# Mutating a nanobody against quinol monooxygenase YgiN

The target, YgiN from Pseudomonadota: MDQEVKLVVLIDVQAGKAEQQIRLFNNLKPLVLEEEGCFEYELHRVTDNEDQLVLTERWSSEAAWKAHHETPHMKEASKLTPSFRAGPTKVLRLDLV

The starting nanobody: EVQLVESGGGLVQPGGSLRLSCAASGFDFKFYGMSWVRQAPGKGLEWIGVIRVVGTTYYNPSLKSLVTISRDNSKNTLYLQMNSLRAEDTATYYCARHRRGSRSPSVGALDIWGQGTTVTVSS

In silico complex, binder last:
Amino acid sequence: MDQEVKLVVLIDVQAGKAEQQIRLFNNLKPLVLEEEGCFEYELHRVTDNEDQLVLTERWSSEAAWKAHHETPHMKEASKLTPSFRAGPTKVLRLDLV
Amino acid sequence: EVQLVESGGGLVQPGGSLRLSCAASGFDFKFYGMSWVRQAPGKGLEWIGVIRVVGTTYYNPSLKSLVTISRDNSKNTLYLQMNSLRAEDTATYYCARHRRGSRSPSVGALDIWGQGTTVTVSS
């Protein structure tokens, strides 16, 4: 049974490099929103931490979410992120209570 | 409230040109694909074409040479340019927004519709 995938991605950037994550996101959003099954793709800054960002995502299915990572634009993005991220992202998959 | 309002319809002679506008409000227009659809009197809906978020257009092959879709994201406005109009192009023309989650270039992918603007091609 295909169920929606709801998730947040916790992104820590190197000190002072949030702008680089934001620029990458702004370039990705138009492409990601046109992927099959993408319902939401939004980046937020944490109000009290200038070096932490949170990406919220919602997908029609796990298959759609996994296909997203295989797109050319996500593969190219993964080459850029080591230059400004402070480590691996943390992905929280969510269930509605 | 999410709204789409078409304008620019009217009477035009065969061979003429017409530009329709669609004003969008209540949503972040620049992040949605947008389509034009028409309905001739007594006929079903006919999808005309779509303009994607990134600006790429796709058209119904039967109409491709007659129409051009464009958008101005700074004005939240979608346009349809029609040229070399014929009597068979008489119809109500609707703009419509593509729902999230589908790349399909069809009327089934459209979630918000305008009220339509009528184009009559007559000598």

The site comprised target residues K29, P30, L31, L33 and E34 on a helical stretch, E36, G37 and C38 in a loop, and F39 on a strand. The nanobody's CDR1 and CDR2 loops faced the helical part, while CDR3 reached along the loop to the strand.

All structures and outcomes here are model predictions, untested by experiment. Numbering is sequential along each chain, not an antibody scheme. Every mutation was made in the nanobody, and each round was compared with the working design, the best so far.

## Round 1: F31->D

F31 in CDR1 rested against target K29 and L33. Aspartate here was predicted to be harmless, but brought no gain and was not kept. It formed a salt bridge with K29 and still touched L33, but sat near the target's negative E42, while nanobody R103 lost its packing against target E36. These effects may have cancelled out.

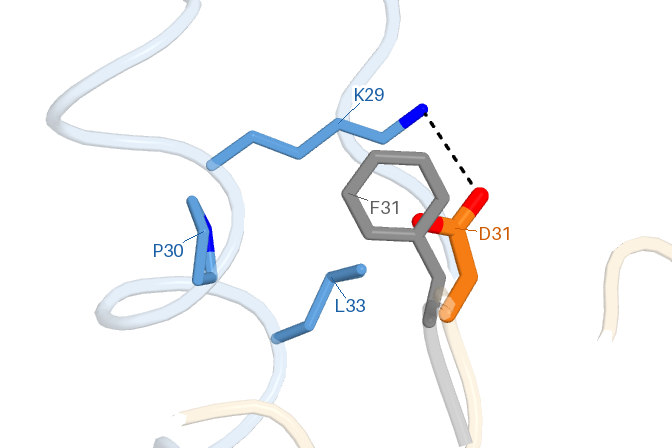
F31->D beside target K29, P30 and L33, with the old side chain gray, the new one orange and target residues blue. Throughout, dashed lines are the polar contacts of just the one model drawn; the discussion ignores those that don't recur across predictions.

## Round 2: F31->Y

Tyrosine added a hydroxyl to the ring lying against target K29 and L33. By the model, binding was about as likely as before, and F31 stayed. The new ring also reached target P30, apparently to little benefit.

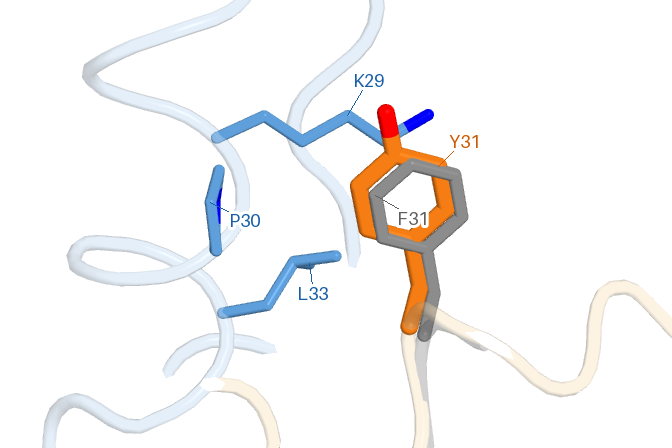
F31->Y with target K29, P30 and L33.

## Round 3: S102->M

S102 in CDR3, which only grazed target E36, became methionine. This was expected neither to help nor to hurt, and was set aside. The longer side chain made equally scant contact, probably explaining the indifference.

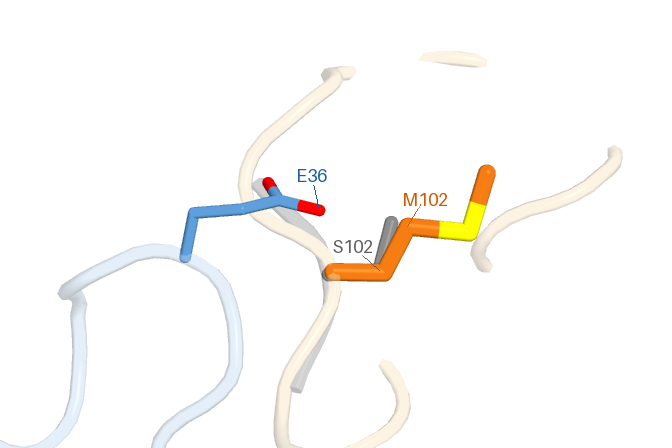
S102->M beside target E36.

## Round 4: R52->N + S102->K + R103->N

R52 in CDR2 leaned on target E34, and S102 brushed E36. R103 in CDR3 lay along target E34, E35 and E36, with a backbone hydrogen bond to E36. The combination was predicted to be very harmful and gave no reliable binding arrangement. Removing arginines from an acidic patch was a plausible cause, though the mutations were not separated.

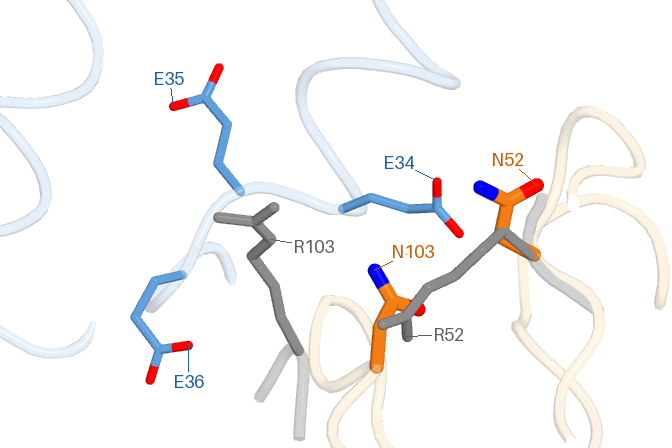
R103->N and R52->N, overlaid on the earlier pose, with target E34, E35 and E36.

## Round 5: V54->R + R100->K + R103->N

V54 in CDR2 touched target P30 and L31, R100 in CDR3 met L33 and F39, and R103 lined the acidic patch. The variant was less likely to bind, by the model. Its placement was uncertain, so contacts could not show which mutation mattered.

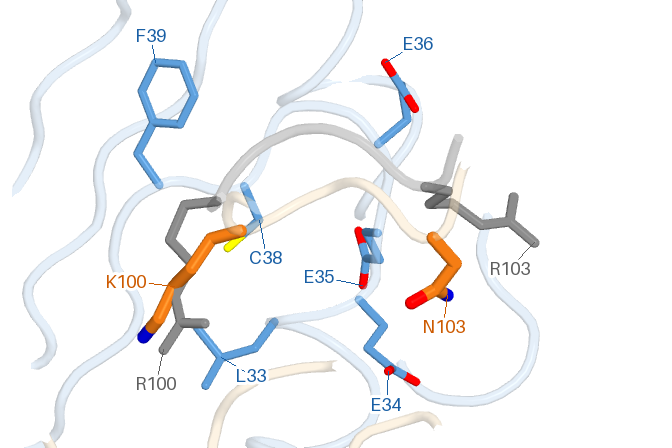
R103->N and R100->K on the earlier pose, near target L33, E34, E36 and F39.

## Round 6: R52->H + V53->S + V54->Y

These CDR2 neighbors together covered target P30, L31 and E34, with V53's backbone hydrogen-bonded to E34. Replacing them was expected to hurt badly. No convincing complex emerged; lost charge, less nonpolar surface at 53 and extra bulk at 54 could each have contributed.

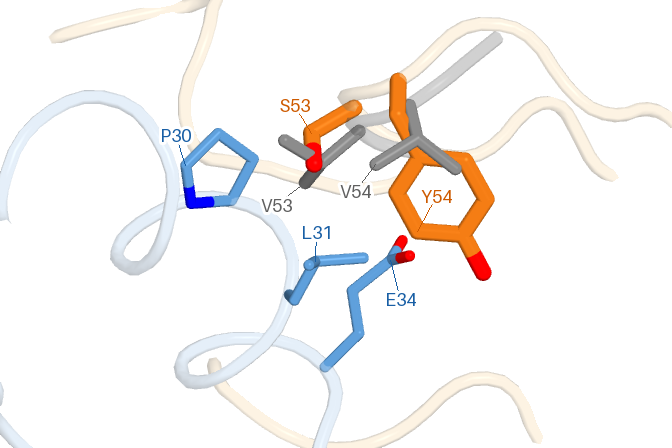
V54->Y and V53->S on the earlier pose, with target P30, L31 and E34.

## Round 7: R52->K + V53->E + R100->W

R52 had contacted target E34, V53 both P30 and E34, and R100 both L33 and F39. This set was predicted to be very harmful, leaving the nanobody without a dependable position. A negative charge near E34 or a bulky indole near F39 might have fitted poorly, but neither was tested alone.

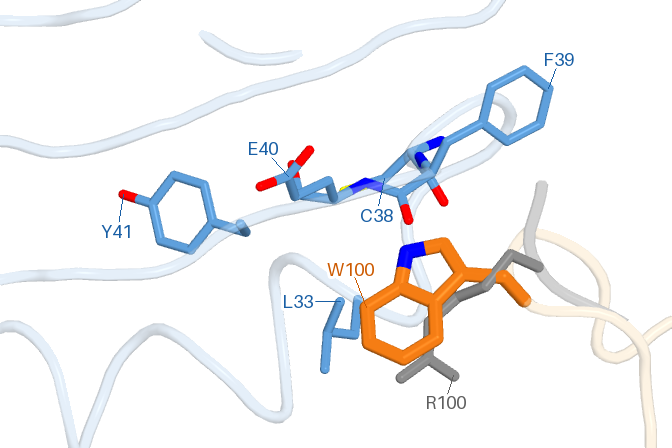
R100->W on the earlier pose, among target L33, C38, F39, E40 and Y41.

## Round 8: V54->H

Histidine alone replaced the valine resting on target P30 and L31. By the model, binding became far less likely. The new contacts could not be trusted, but a larger, polar ring probably suited this nonpolar spot less well than compact valine.

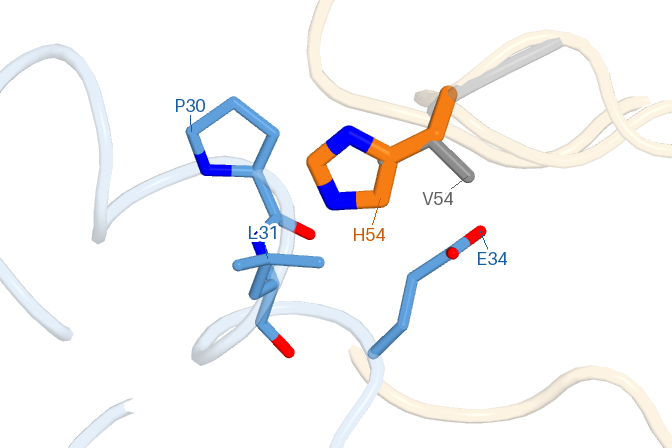
V54->H on the earlier pose, with target P30, L31 and E34.

## Round 9: R52->K

The arginine against target E34 became lysine, preserving the positive charge. The swap was expected to hurt greatly, and no clear docking geometry remained. Charge alone seemed insufficient: arginine's reach and flat guanidinium group may have mattered. This mutation could also have been enough to explain round 7.

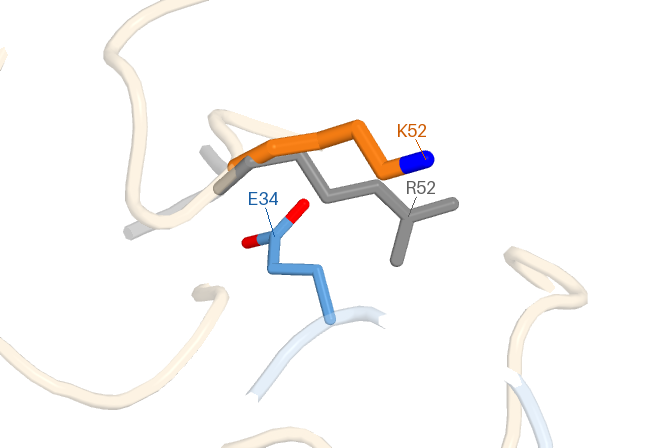
R52->K beside target E34.

## Round 10: R100->I + S102->M + R103->Y

In CDR3, R100 pressed on target L33 and F39, S102 skimmed E36, and R103 ran from E34 to E36. Changing them together was predicted to be very harmful, with no settled binding mode. Since S102->M had been tolerated alone, suspicion fell on one or both arginine replacements.

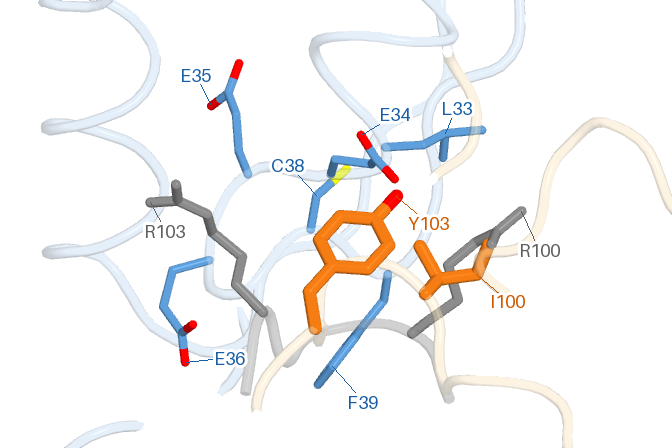
R103->Y and R100->I on the earlier pose, near target L33, E34, E36 and F39.

## Round 11: R100->Q

Glutamine, shorter and neutral, replaced the arginine lying across target L33 and F39. The nanobody was far less likely to bind, by the model, and could not be placed reliably. Arginine's long chain and flat tip can both lie against nonpolar groups, so lost packing may have mattered alongside lost charge.

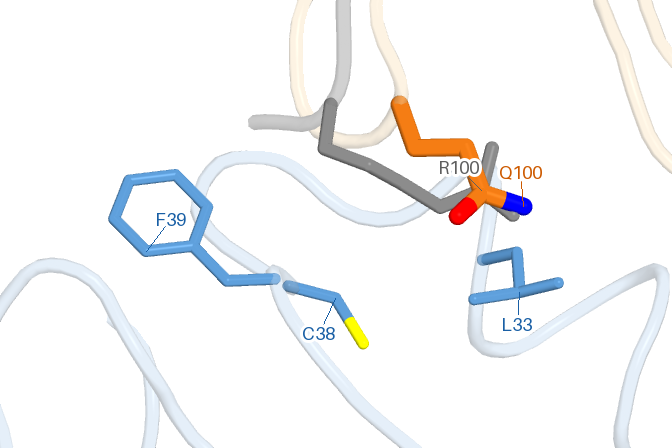
R100->Q with target L33, C38 and F39.

## Round 12: G101->Y

G101 in CDR3 hydrogen-bonded, backbone to backbone, with target G37 and C38. Tyrosine was predicted to be very harmful and yielded no trustworthy complex. Such a close approach probably depended on glycine's tiny size or its freedom to adopt unusual backbone angles.

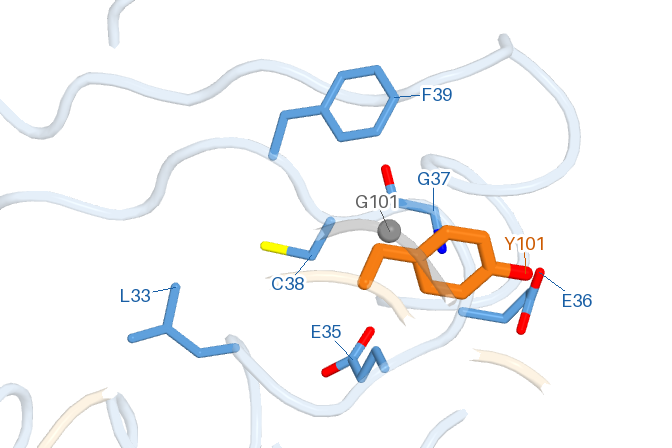
G101->Y on the earlier pose, near target E36, G37, C38 and F39.

## Round 13: V53->I

V53 sat against target P30 and E34, its backbone bonded to E34. Isoleucine, one carbon larger, was predicted to be very helpful and entered the working design. It preserved those interactions and also reached target L33. The added carbon likely filled space against the helix while retaining valine's branched shape.

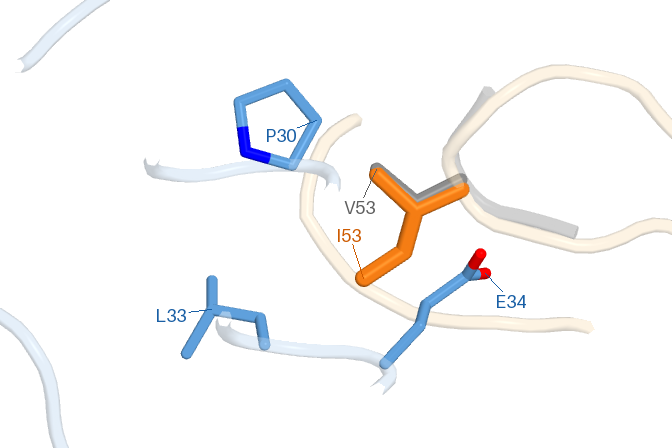
V53->I with target P30, L33 and E34.

## Round 14: V54->S

In the new working design, V54 touched target P30. Serine was expected to hurt, so valine stayed. S54 gained a backbone hydrogen bond to target E34 but gave up P30, suggesting that nonpolar contact was worth more here.

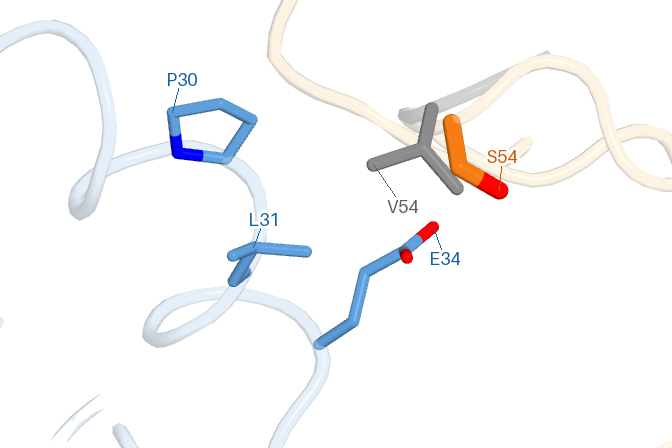
V54->S with target P30, L31 and E34.

## Round 15: F31->D

Aspartate again replaced the ring on target K29 and L33, now with I53 present. It was predicted to be harmful and was dropped. The K29 salt bridge and L33 contact appeared as in round 1, so the contacts did not explain the different outcome. A mutation tolerated in one background need not be tolerated in another.

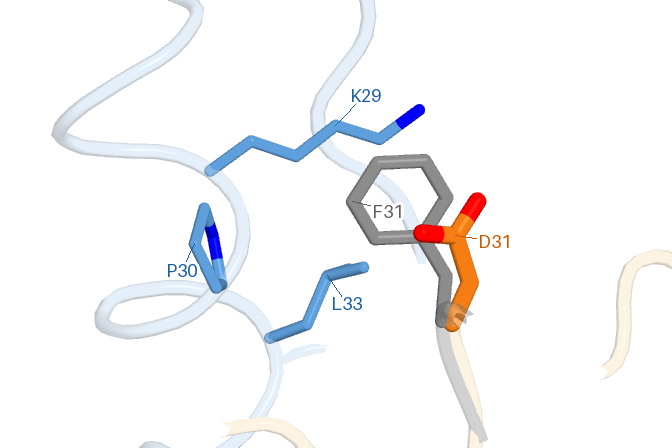
F31->D with target K29, P30 and L33.

## Round 16: I53->P

I53 touched target P30, L33 and E34, and its backbone bonded to E34. With proline, binding was far less likely, by the model, and the geometry was uncertain. Proline lacks an amide hydrogen and constrains the backbone, so it may have broken that bond or distorted CDR2.

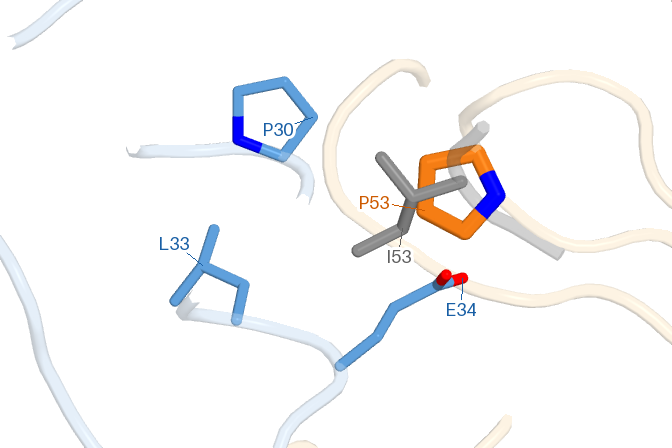
I53->P on the earlier pose, with target P30, L33 and E34.

## Round 17: R52->K + I53->T + R100->A

The original residues together contacted target P30, L33, E34 and F39. Their replacement was expected to hurt severely and produced no credible arrangement. R52->K had already been damaging alone; a polar residue at 53 and a truncated one at 100 may have added to the loss.

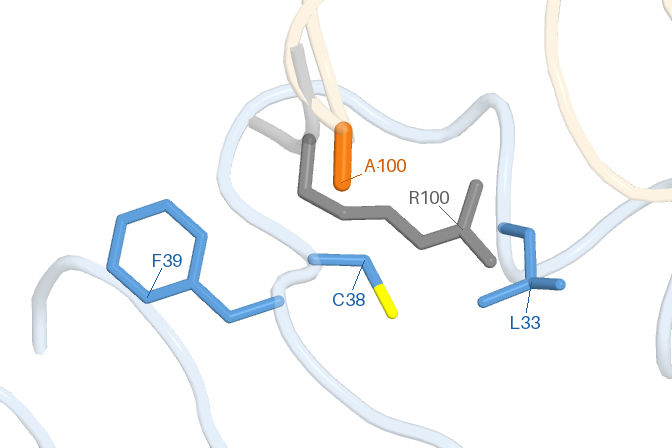
R100->A on the earlier pose, with target L33, C38 and F39.

## Round 18: F31->E

Glutamate took the place of the ring against target K29 and L33. This was predicted to be very harmful. Losing aromatic packing may have contributed, but without a dependable structure it was unclear why glutamate fared worse than aspartate.

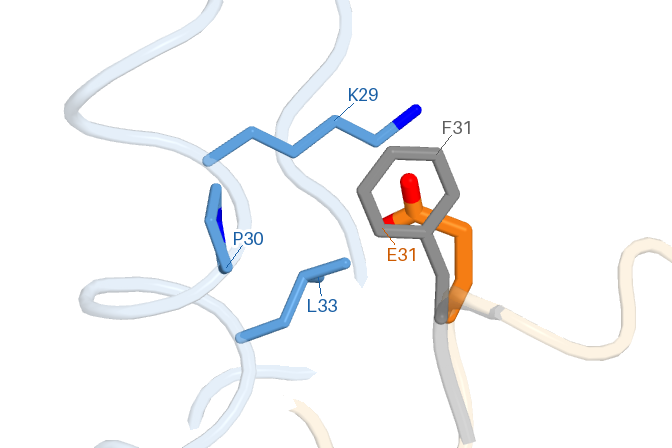
F31->E on the earlier pose, with target K29, P30 and L33.

## Round 19: S102->V + S104->K + S106->G

Of these CDR3 serines, S102 grazed target E36, while S104 and S106 had no consistent target contact. The combination was predicted to be helpful and was kept. V102 and K104 only brushed E36, G106 made no lasting contact, and nanobody R103 stopped packing against target E34 and E36. These contacts did not explain the gain. Extra positive charge near the acidic patch or a changed loop shape might have helped, but no single mutation could be credited.

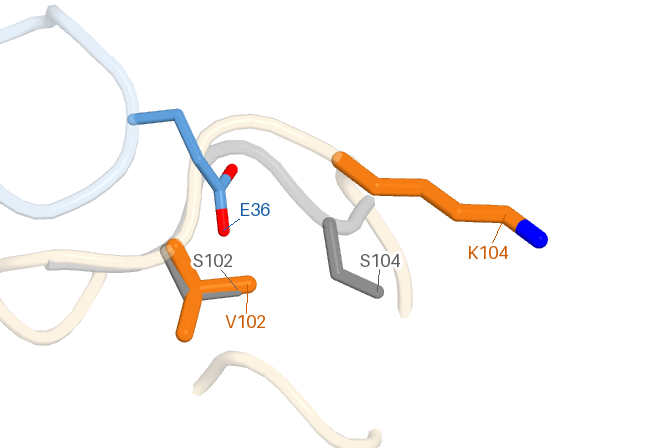
S102->V and S104->K beside target E36.

## The resulting design: V53->I + S102->V + S104->K + S106->G

The best design overall: EVQLVESGGGLVQPGGSLRLSCAASGFDFKFYGMSWVRQAPGKGLEWIGVIRIVGTTYYNPSLKSLVTISRDNSKNTLYLQMNSLRAEDTATYYCARHRRGVRKPGVGALDIWGQGTTVTVSS

By the model, it was far more likely to bind than the starting nanobody, although confidence in its interface was only moderate.

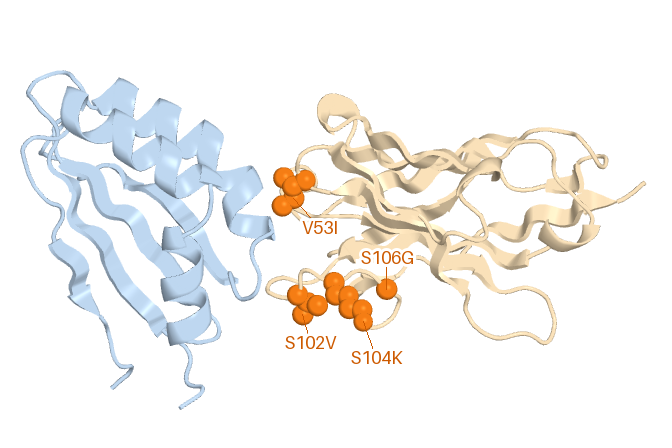
The whole final complex, with the target pale blue, the nanobody pale orange and side chains that differ from the start as orange spheres.

## What YgiN wanted from a binder

Against the target's helical stretch, the predictions favored well-fitted nonpolar side chains: an aromatic ring at nanobody position 31 over K29, P30 and L33, isoleucine at 53 reaching L33, and compact valine at 54 against P30 and L31.

They also favored arginine at 52 against target E34, arginine at 100 across L33 and F39, and glycine at 101 for backbone pairing with G37 and C38. Nanobody R103 ended up hydrogen-bonded to the backbone of target E34 and, through its own backbone, to E36, though it was never mutated alone. The peripheral positions 102, 104 and 106 offered room for change.

The predictions argued against lysine at 52, proline at 53, histidine or serine at 54, glutamine at 100, bulk at 101 and, once I53 was present, acidic residues at 31. A new salt bridge or hydrogen bond was not enough to improve on a nonpolar side chain that already fitted.